The binder covers a largely hydrophobic patch on glutamine--fructose-6-phosphate aminotransferase, where a helical stretch meets a strand and nearby loops, with polar and charged residues around the rim.

Target sequence: MSKIEEMSSHFTTAKDFIFLGRTYNHPVALEGALKLKEISYIHASGYAGGEFKHGPIALITDEVPVVCIAPKSEIYTKMVSNIQEIKARKGIIISIVTEGDQEAKSLSDYSFEIPECSEILSPILNVIPLQLLAYYSAIARGCPPDQPRNLAKSVTVE

Starting minibinder: DRNSIRFAVKLMSPFDDEDSKLLRKAFKKVVKKDEIDEEDLEKLVRFFMAYQSGDSRELRRIAREI

Modelled complex:
């Protein structure tokens, strides 16, 4: 069982997910939330890290997993601050971090490491774990797609 | 970036549909090049975007460029 598959098994009853990303990771957070919503019917929402204090923070409980896109980058320290805010509200933290991360990983309930990569590849490396999370979450909830991508294609293609 | 591309290929292995197989094949082809330049990376990004949108026709069209 892969690490992401195992992580997904812990969230089979969660009704809400929050995805958080700053700057160029904000579109990645939106994509992750969209995929989870499309194939599992979970209330999944993506937010920019900078807007988190203006509303989304009120949604945090110990039953809400929050996916934090926190690779090594110029915005890392700000993402760690977001993680600390979520912990103060007892939220469940799932972080995507760069291999060798210590700080964000130590603050997280679950973490997935990606290798360091160039900025042009960064969205790809960060979004694939989120697609896997959506895929395995759907399976764990008894809502398996016929194929991992077919439900998304039938909704968005035309 | 070679290691990152290999990581992505490995991570996508659970996806068995034709588009996913095509995507992994394209990534593997780029990984095998002697030098991977910025143009190669831009092609992979365009390819991945077509994959994400579910546009199988566009994906196959771009695959012919690689």
């Amino acid at each position: 069982m892969s690490k992401i598959e195992e992580m997904s098994s812990h969230f089979t009853t969660a009704k809400d997910f929050i995805f958080l990303g700053r700057t160029y990771n904000h579109p990645v957070a939106l994509e992750g939330a969209l995929k989870l919503k499309e194939i599992s019917y979970i209330h999944a929402s993506g937010y920019a890290g900078g807007e988190f204090k203006h509303g989304p923070i009120a949604l945090i409980t110990d039953e809400v997993p929050v996916v934090c896109i926190a690779p090594k980058s110029e915005i890392y320290t700000k993402m760690v601050s977001n993680i600390q805010e979520i912990k103060a509200r007892k939220g469940i933290i799932i972080s995507i971090v760069t291999e060798g991360d210590q700080e964000a990983k130590s603050l997280s309930d679950y973490s997935f490491e990606i290798p360091e990569c160039s900025e042009i590849l960064s969205p790809i490396l960060n979004v694939i774990p989120l697609q896997l999370l959506a895929y395995y979450s759907a399976i764990a909830r008894g809502c398996p797609p016929d194929q991992p991508r077919n439900l998304a294609k039938s909704v968005t293609v035309e | 970036d070679r290691n990152s591309i290999r990581f992505a290929v490995k991570l996508m292995s659970p996806f068995d549909d034709e588009d996913s197989k095509l995507l992994r094949k394209a990534f593997k082809k780029v990984v095998k090049k002697d030098e991977i330049d910025e143009e190669d990376l831009e092609k992979l990004v365009r390819f991945f975007m077509a994959y994400q949108s579910g546009d199988s026709r566009e994906l196959r069209r771009i695959a012919r460029e690689i």

Every structure and outcome here is computed, and none is measured. Edits are always to the binder, and each mutant is compared with the parent sequence, the best design so far. Scoring above it means better predicted binding.

Q: How does the starting binder respond to N3R, M12L and P14E in its first helix?

A: The mutant scores above the start and becomes the parent sequence. Asn3 and Pro14 only graze the target, whereas Arg3 forms a salt bridge with target Glu99, and Glu14 hydrogen-bonds to target Ser2 and Tyr136 while packing on Leu132. Leu12 keeps methionine's contact with target Ile128. The new polar pairings at the rim plausibly help, though no edit is tested alone.

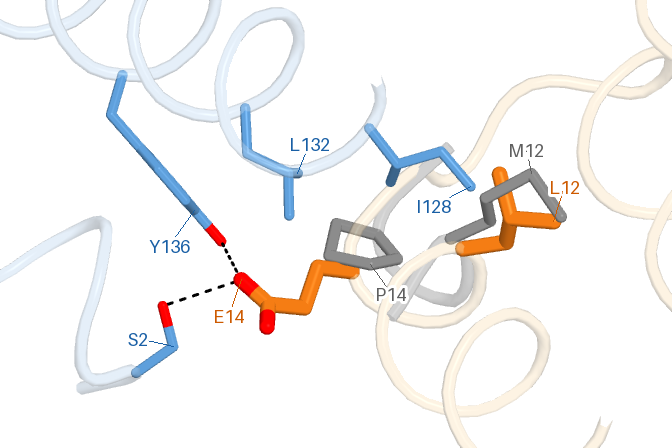
P14E and M12L with target Ser2, Ile128, Leu132 and Tyr136; in close-ups, old side chains are gray, new ones orange and target residues blue. Each close-up shows one of several predicted models, with close polar atoms joined by dashes; some don't hold up in repeat predictions, and the text doesn't count them.

Q: What happens with F7R, F15Y and S53Q?

A: This mutant scores far below the parent sequence. In the first helix, Arg7 bonds to target Glu99 and the Glu113 backbone but gives up phenylalanine's packing on Phe112 and Ile114. In the following loop, Tyr15 gains a hydrogen bond to the target's Gln131 backbone but leaves Pro148. Gln53 stays peripheral, and binder Asp17 loses its salt bridge with target Arg149. The added polar bonds apparently cannot repay these losses.

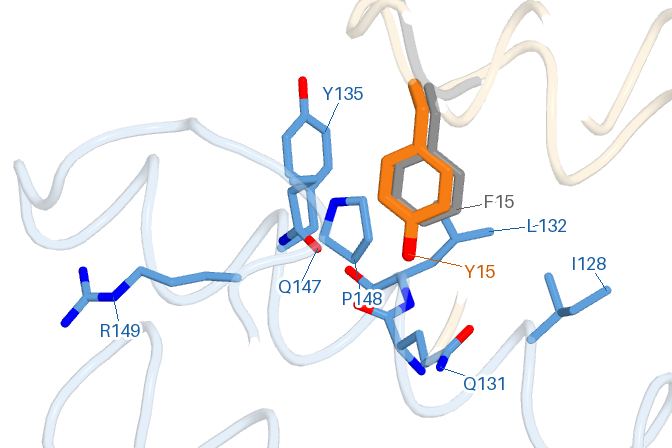
F15Y with target Gln131, Leu132, Tyr135 and Pro148.

Q: How do R3F, F15W and D19Y fare?

A: Together they score far below the parent sequence. Phe3 trades the salt bridge with target Glu99 for packing on Pro115, while Trp15 keeps phenylalanine's partners. Tyr19, in the second helix, loses aspartate's salt bridge with target Arg149, and binder Asp17 loses its own. The missing charge pairs are a likely cost.

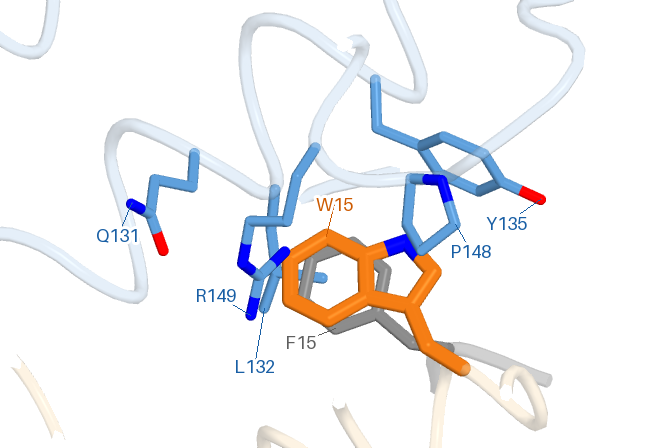
F15W with target Gln131, Leu132, Tyr135 and Pro148.

Q: What does E42R do in the third helix?

A: It scores level with the parent sequence, which stays. Glutamate and arginine both merely brush target Ile120, so the charge here seems to matter little.

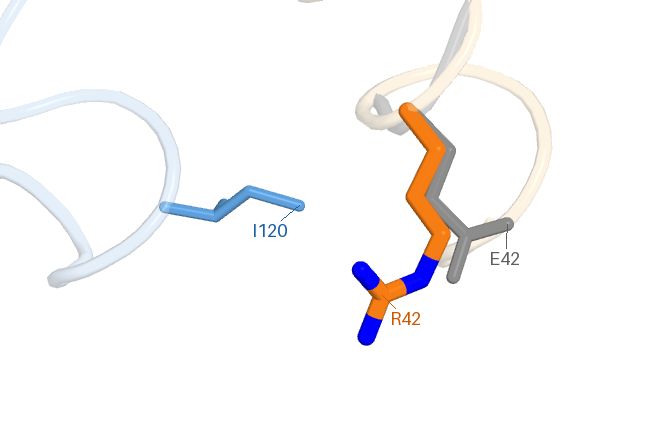
E42R beside target Ile120.

Q: And F48D, further along that helix?

A: The mutant scores below the parent sequence. Phe48 lies across target Ile124, Val127 and Ile128, but Asp48 reaches only Ile124. A short, charged side chain probably suits this greasy surface poorly, covering less of it and paying to shed water.

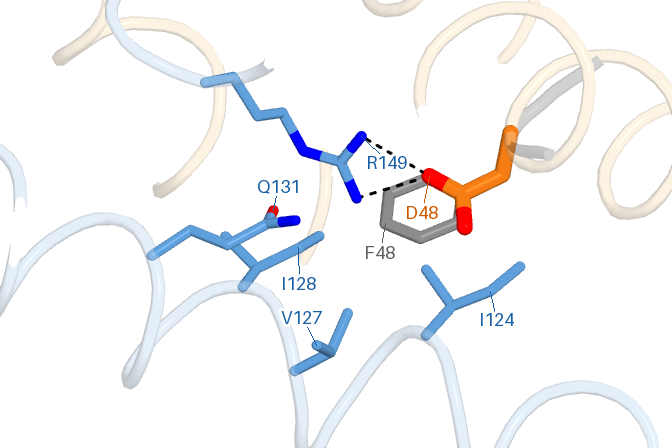
F48D with target Ile124, Val127 and Ile128.

Q: What comes of combining S4W, V45M and Q52L?

A: The combination scores far below the parent sequence. Trp4 extends serine's packing on target Leu125 to Cys117, Leu121 and Ile124. Met45 moves from target Ile120 to Ile124, and Leu52 from Glu31 to Val127. Meanwhile, binder Asp19 loses target Arg149. The extra bulk may disturb the fit, but no single edit can be blamed.

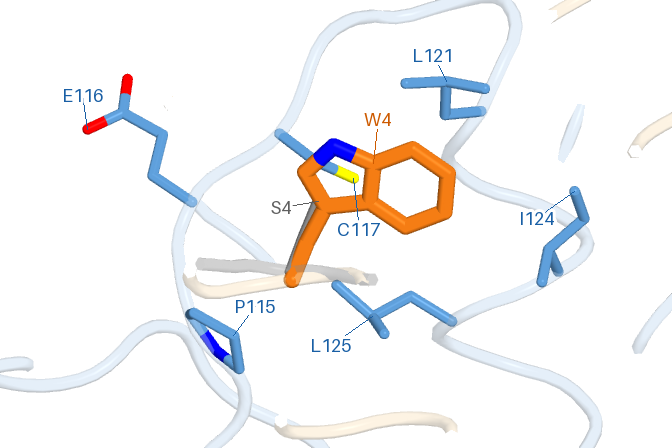
S4W with target Cys117, Leu121, Ile124 and Leu125.

Q: Where does F7L land?

A: It scores about even with the parent sequence and is not kept. Leu7 packs on target Phe112, Ile114, Pro115 and Leu125 just as phenylalanine does, suggesting that this site takes a hydrophobic side chain with or without a ring.

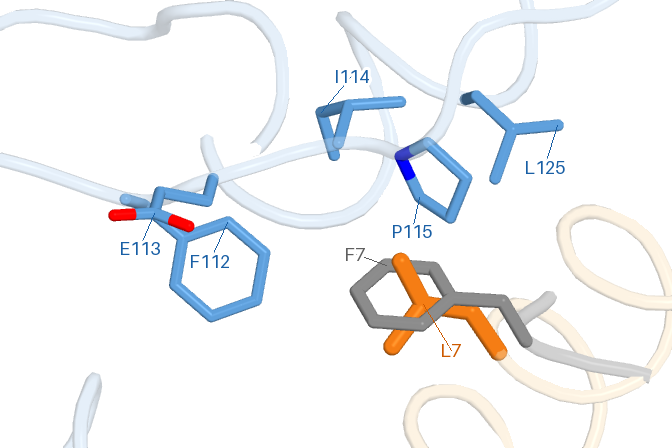
F7L with target Phe112, Ile114, Pro115 and Leu125.

Q: What is the effect of D19P, L41F and S53G?

A: This mutant scores below the parent sequence. Pro19 cannot replace aspartate's salt bridge with target Arg149, and binder Tyr51 loses its backbone hydrogen bond to that arginine. Phe41 retains leucine's packing on target Ile120 and Leu121, and Gly53, like serine, hardly reaches the target. The looser hold on Arg149 may matter, as may placing proline and glycine in helices, which both tend to destabilize.

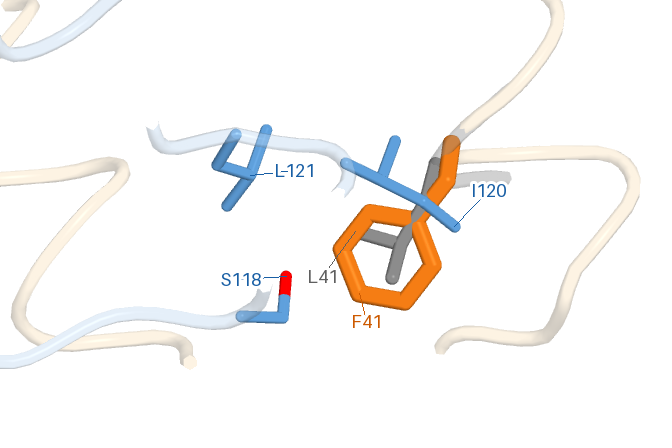
L41F with target Ser118, Ile120 and Leu121.

Q: How does a mutant carrying L11N, E14H and F48S compare?

A: It scores far below the parent sequence. Asn11 keeps target Ile128 and Leu132 but loses leucine's reach to Phe112 and Pro129. Ser48, like Asp48 earlier, holds only target Ile124. His14 still hydrogen-bonds to target Tyr136, but not to Ser2. Small polar residues at 11 and 48 probably leave the hydrophobic centre poorly covered.

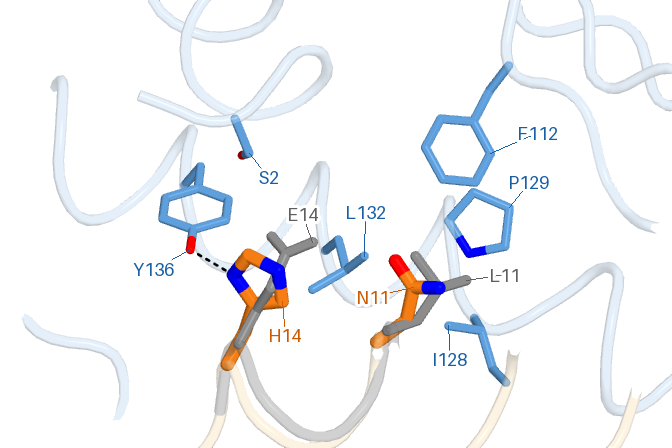
E14H and L11N with target Ser2, Phe112, Pro129, Leu132 and Tyr136.

Q: What about S4I, F15L and Q52N?

A: The trio scores far below the parent sequence. Ile4 adds packing on target Pro115, Cys117 and Leu121, and Asn52 adds hydrogen bonds to Glu31, Gln131 and Lys35. Leu15 keeps target Leu132 and Tyr135 but loses Gln131 and Pro148, and nearby binder Asp17 lets go of Arg149. The smaller residue at 15 may support this loop less well.

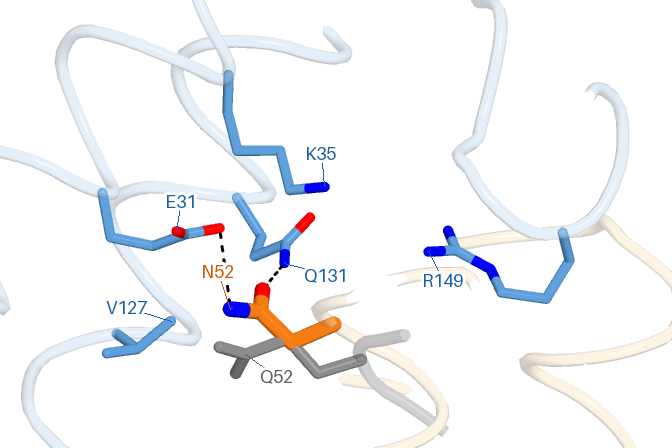
Q52N with target Glu31, Lys35 and Gln131.

Q: What does Q52N do alone?

A: The mutant scores on a par with the parent sequence, which is retained. Asn52 replaces glutamine's packing on target Glu31 with hydrogen bonds to Glu31 and Gln131, to no clear advantage. The previous drop therefore probably involves S4I, F15L or an interaction among the edits.

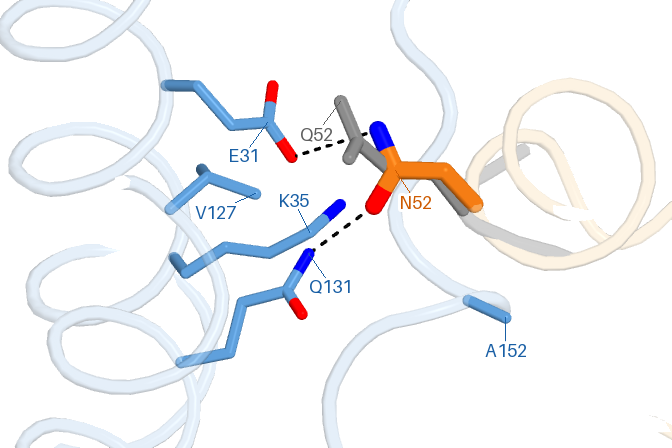
Q52N alone, with target Glu31, Lys35, Val127 and Gln131.

Q: How does F47A, in the third helix, turn out?

A: It scores above the parent sequence and takes its place, carrying R3, L12 and E14 forward as the side chains Arg3, Leu12 and Glu14. Neither Phe47 nor Ala47 makes lasting contact with the target, so the contacts do not explain the gain. Alanine favors helices and might help the binder's own fold, but that is conjecture.

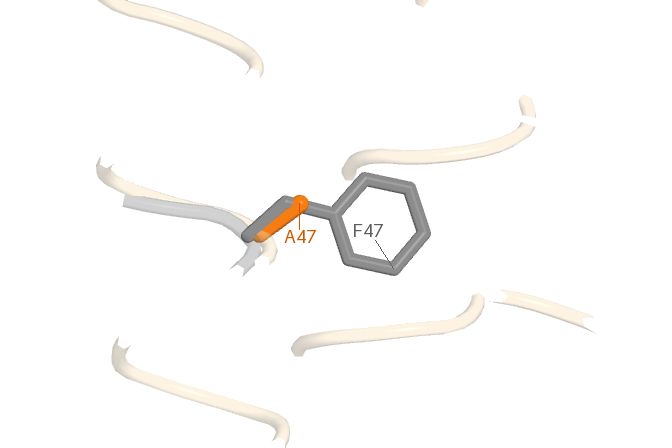
F47A, with no target residue close enough to draw.

Q: What follows from S53T?

A: This mutant scores much the same as the parent sequence and is set aside. In the parent, Ser53 now makes a backbone hydrogen bond to target Asn150, whereas Thr53 only skims Lys153. That bond appears dispensable.

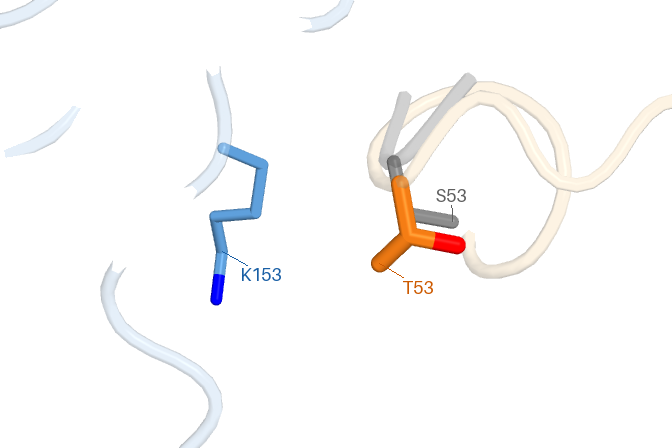
S53T beside target Lys153.

Q: What do D17V, L41R and L44V do together?

A: They score far below the parent sequence, and the binder shifts on the target. Val17 loses aspartate's salt bridge with target Arg149. Arg41 abandons leucine's packing on target Ile120 and Leu121, a surface ill suited to charge, and Val44 loses a faint touch on Ile124. Losing anchors in both the loop and the third helix could explain the movement.

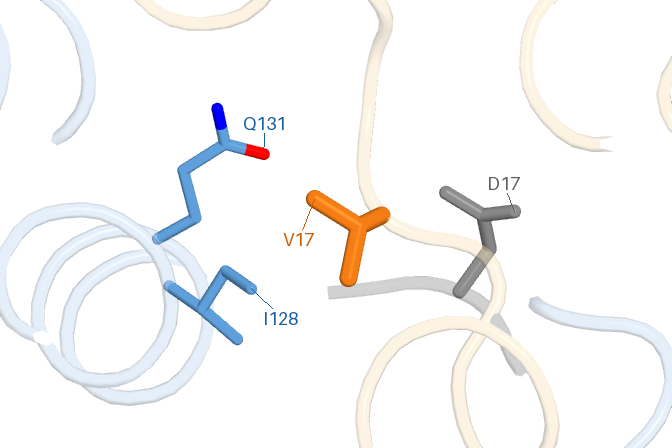
D17V with target Ile128 and Gln131, the old binder laid onto the new pose.

Q: How do D1S, E14R and V45F compare?

A: The mutant scores below the parent sequence. Ser1 loses aspartate's hydrogen bond to target Ser118 and most of its contact with Leu121. Arg14 still packs on target Leu132 but lacks glutamate's bonds to Ser2 and Tyr136. Phe45 finds only target Ile120, as valine does. The lost hydrogen bonds are a plausible cause, since carboxylates accept such bonds well.

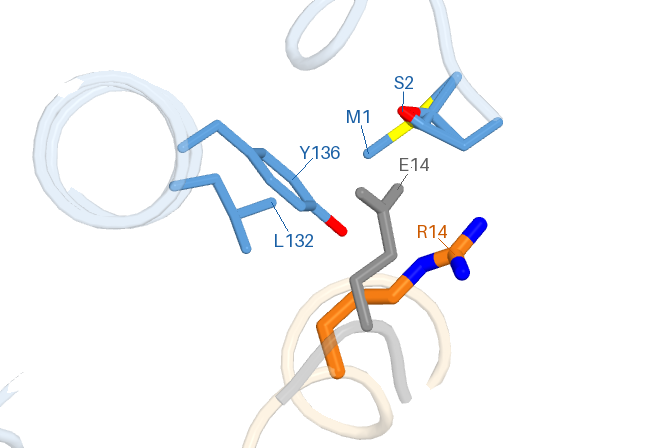
E14R with target Met1, Ser2, Leu132 and Tyr136.

Q: What results from V45I, Q52Y and S53H?

A: This set scores below the parent sequence. Ile45 adds target Ile124 to Ile120, and Tyr52 hydrogen-bonds to target Glu31 while spreading over Lys35, Val127 and Gln131. His53 loses the bond to target Asn150, but so does Thr53 without clear cost. The contacts offer no good explanation for the decline.

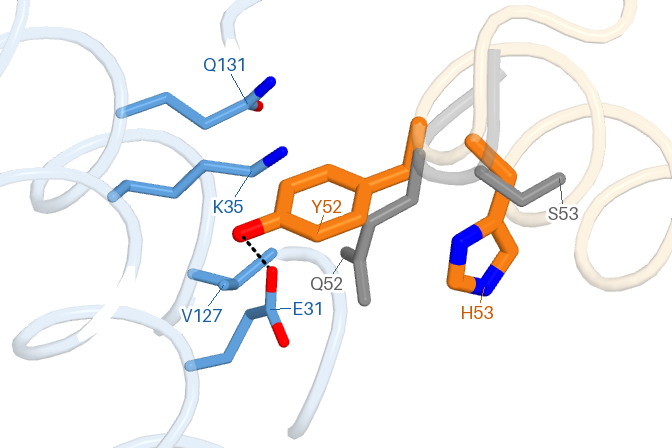
Q52Y and S53H with target Glu31, Lys35, Val127 and Gln131.

Q: And Q52R by itself?

A: It scores level with the parent sequence and is not adopted. Arg52 packs on target Glu31 as glutamine does, forming no salt bridge despite the opposite charges. Binder Tyr51 loses its backbone bond to target Arg149 without evident penalty.

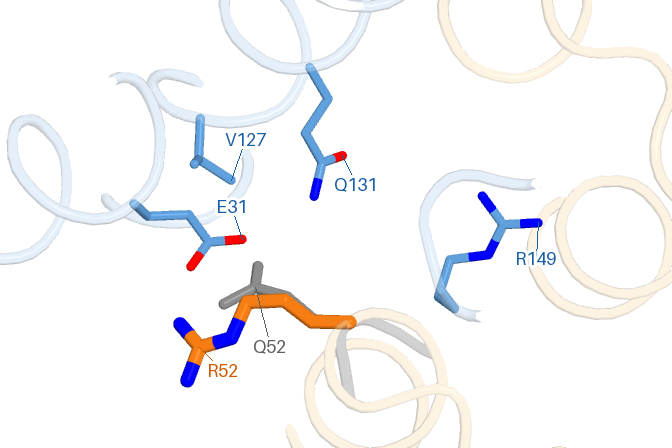
Q52R with target Glu31, Val127, Gln131 and Arg149.

The best design overall carries N3R, M12L, P14E and F47A. It scores far above the start, and its interface is predicted with confidence.

Final binder: DRRSIRFAVKLLSEFDDEDSKLLRKAFKKVVKKDEIDEEDLEKLVRAFMAYQSGDSRELRRIAREI

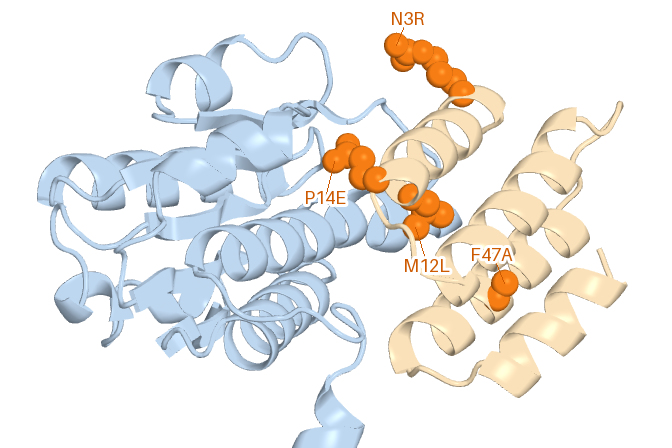
The whole final complex, with the target pale blue, the binder pale orange and side chains that differ from the start as orange spheres.

The predictions favor a binder that covers the target's hydrophobic centre with nonpolar side chains. Binder Phe48 on target Ile124, Val127 and Ile128 has the clearest support, from an edit made alone. Binder position 7 takes phenylalanine or leucine against target Phe112, Ile114, Pro115 and Leu125. Evidence from combined edits also supports binder Leu11 near target Ile128 and Leu132, Phe15 between Tyr135 and Pro148, and a hydrophobic residue at 41 over Ile120 and Leu121.

At the rim, the predictions favor matched polar partners, again judged from combined edits: binder Arg3 with target Glu99, Glu14 with Ser2 and Tyr136, Asp1 with Ser118, and Asp17 and Asp19 with Arg149. Away from the interface, alanine is preferred to phenylalanine at binder position 47, while arginine at 42, asparagine or arginine at 52 and threonine at 53 change little.

The changes to avoid, on these predictions, are polar or charged replacements in the hydrophobic centre and loss of the acidic residues around target Arg149. Extra bulk also deserves caution, since mutants with larger residues at binder position 4 or tyrosine at 52 gain contacts yet score below the parent sequence.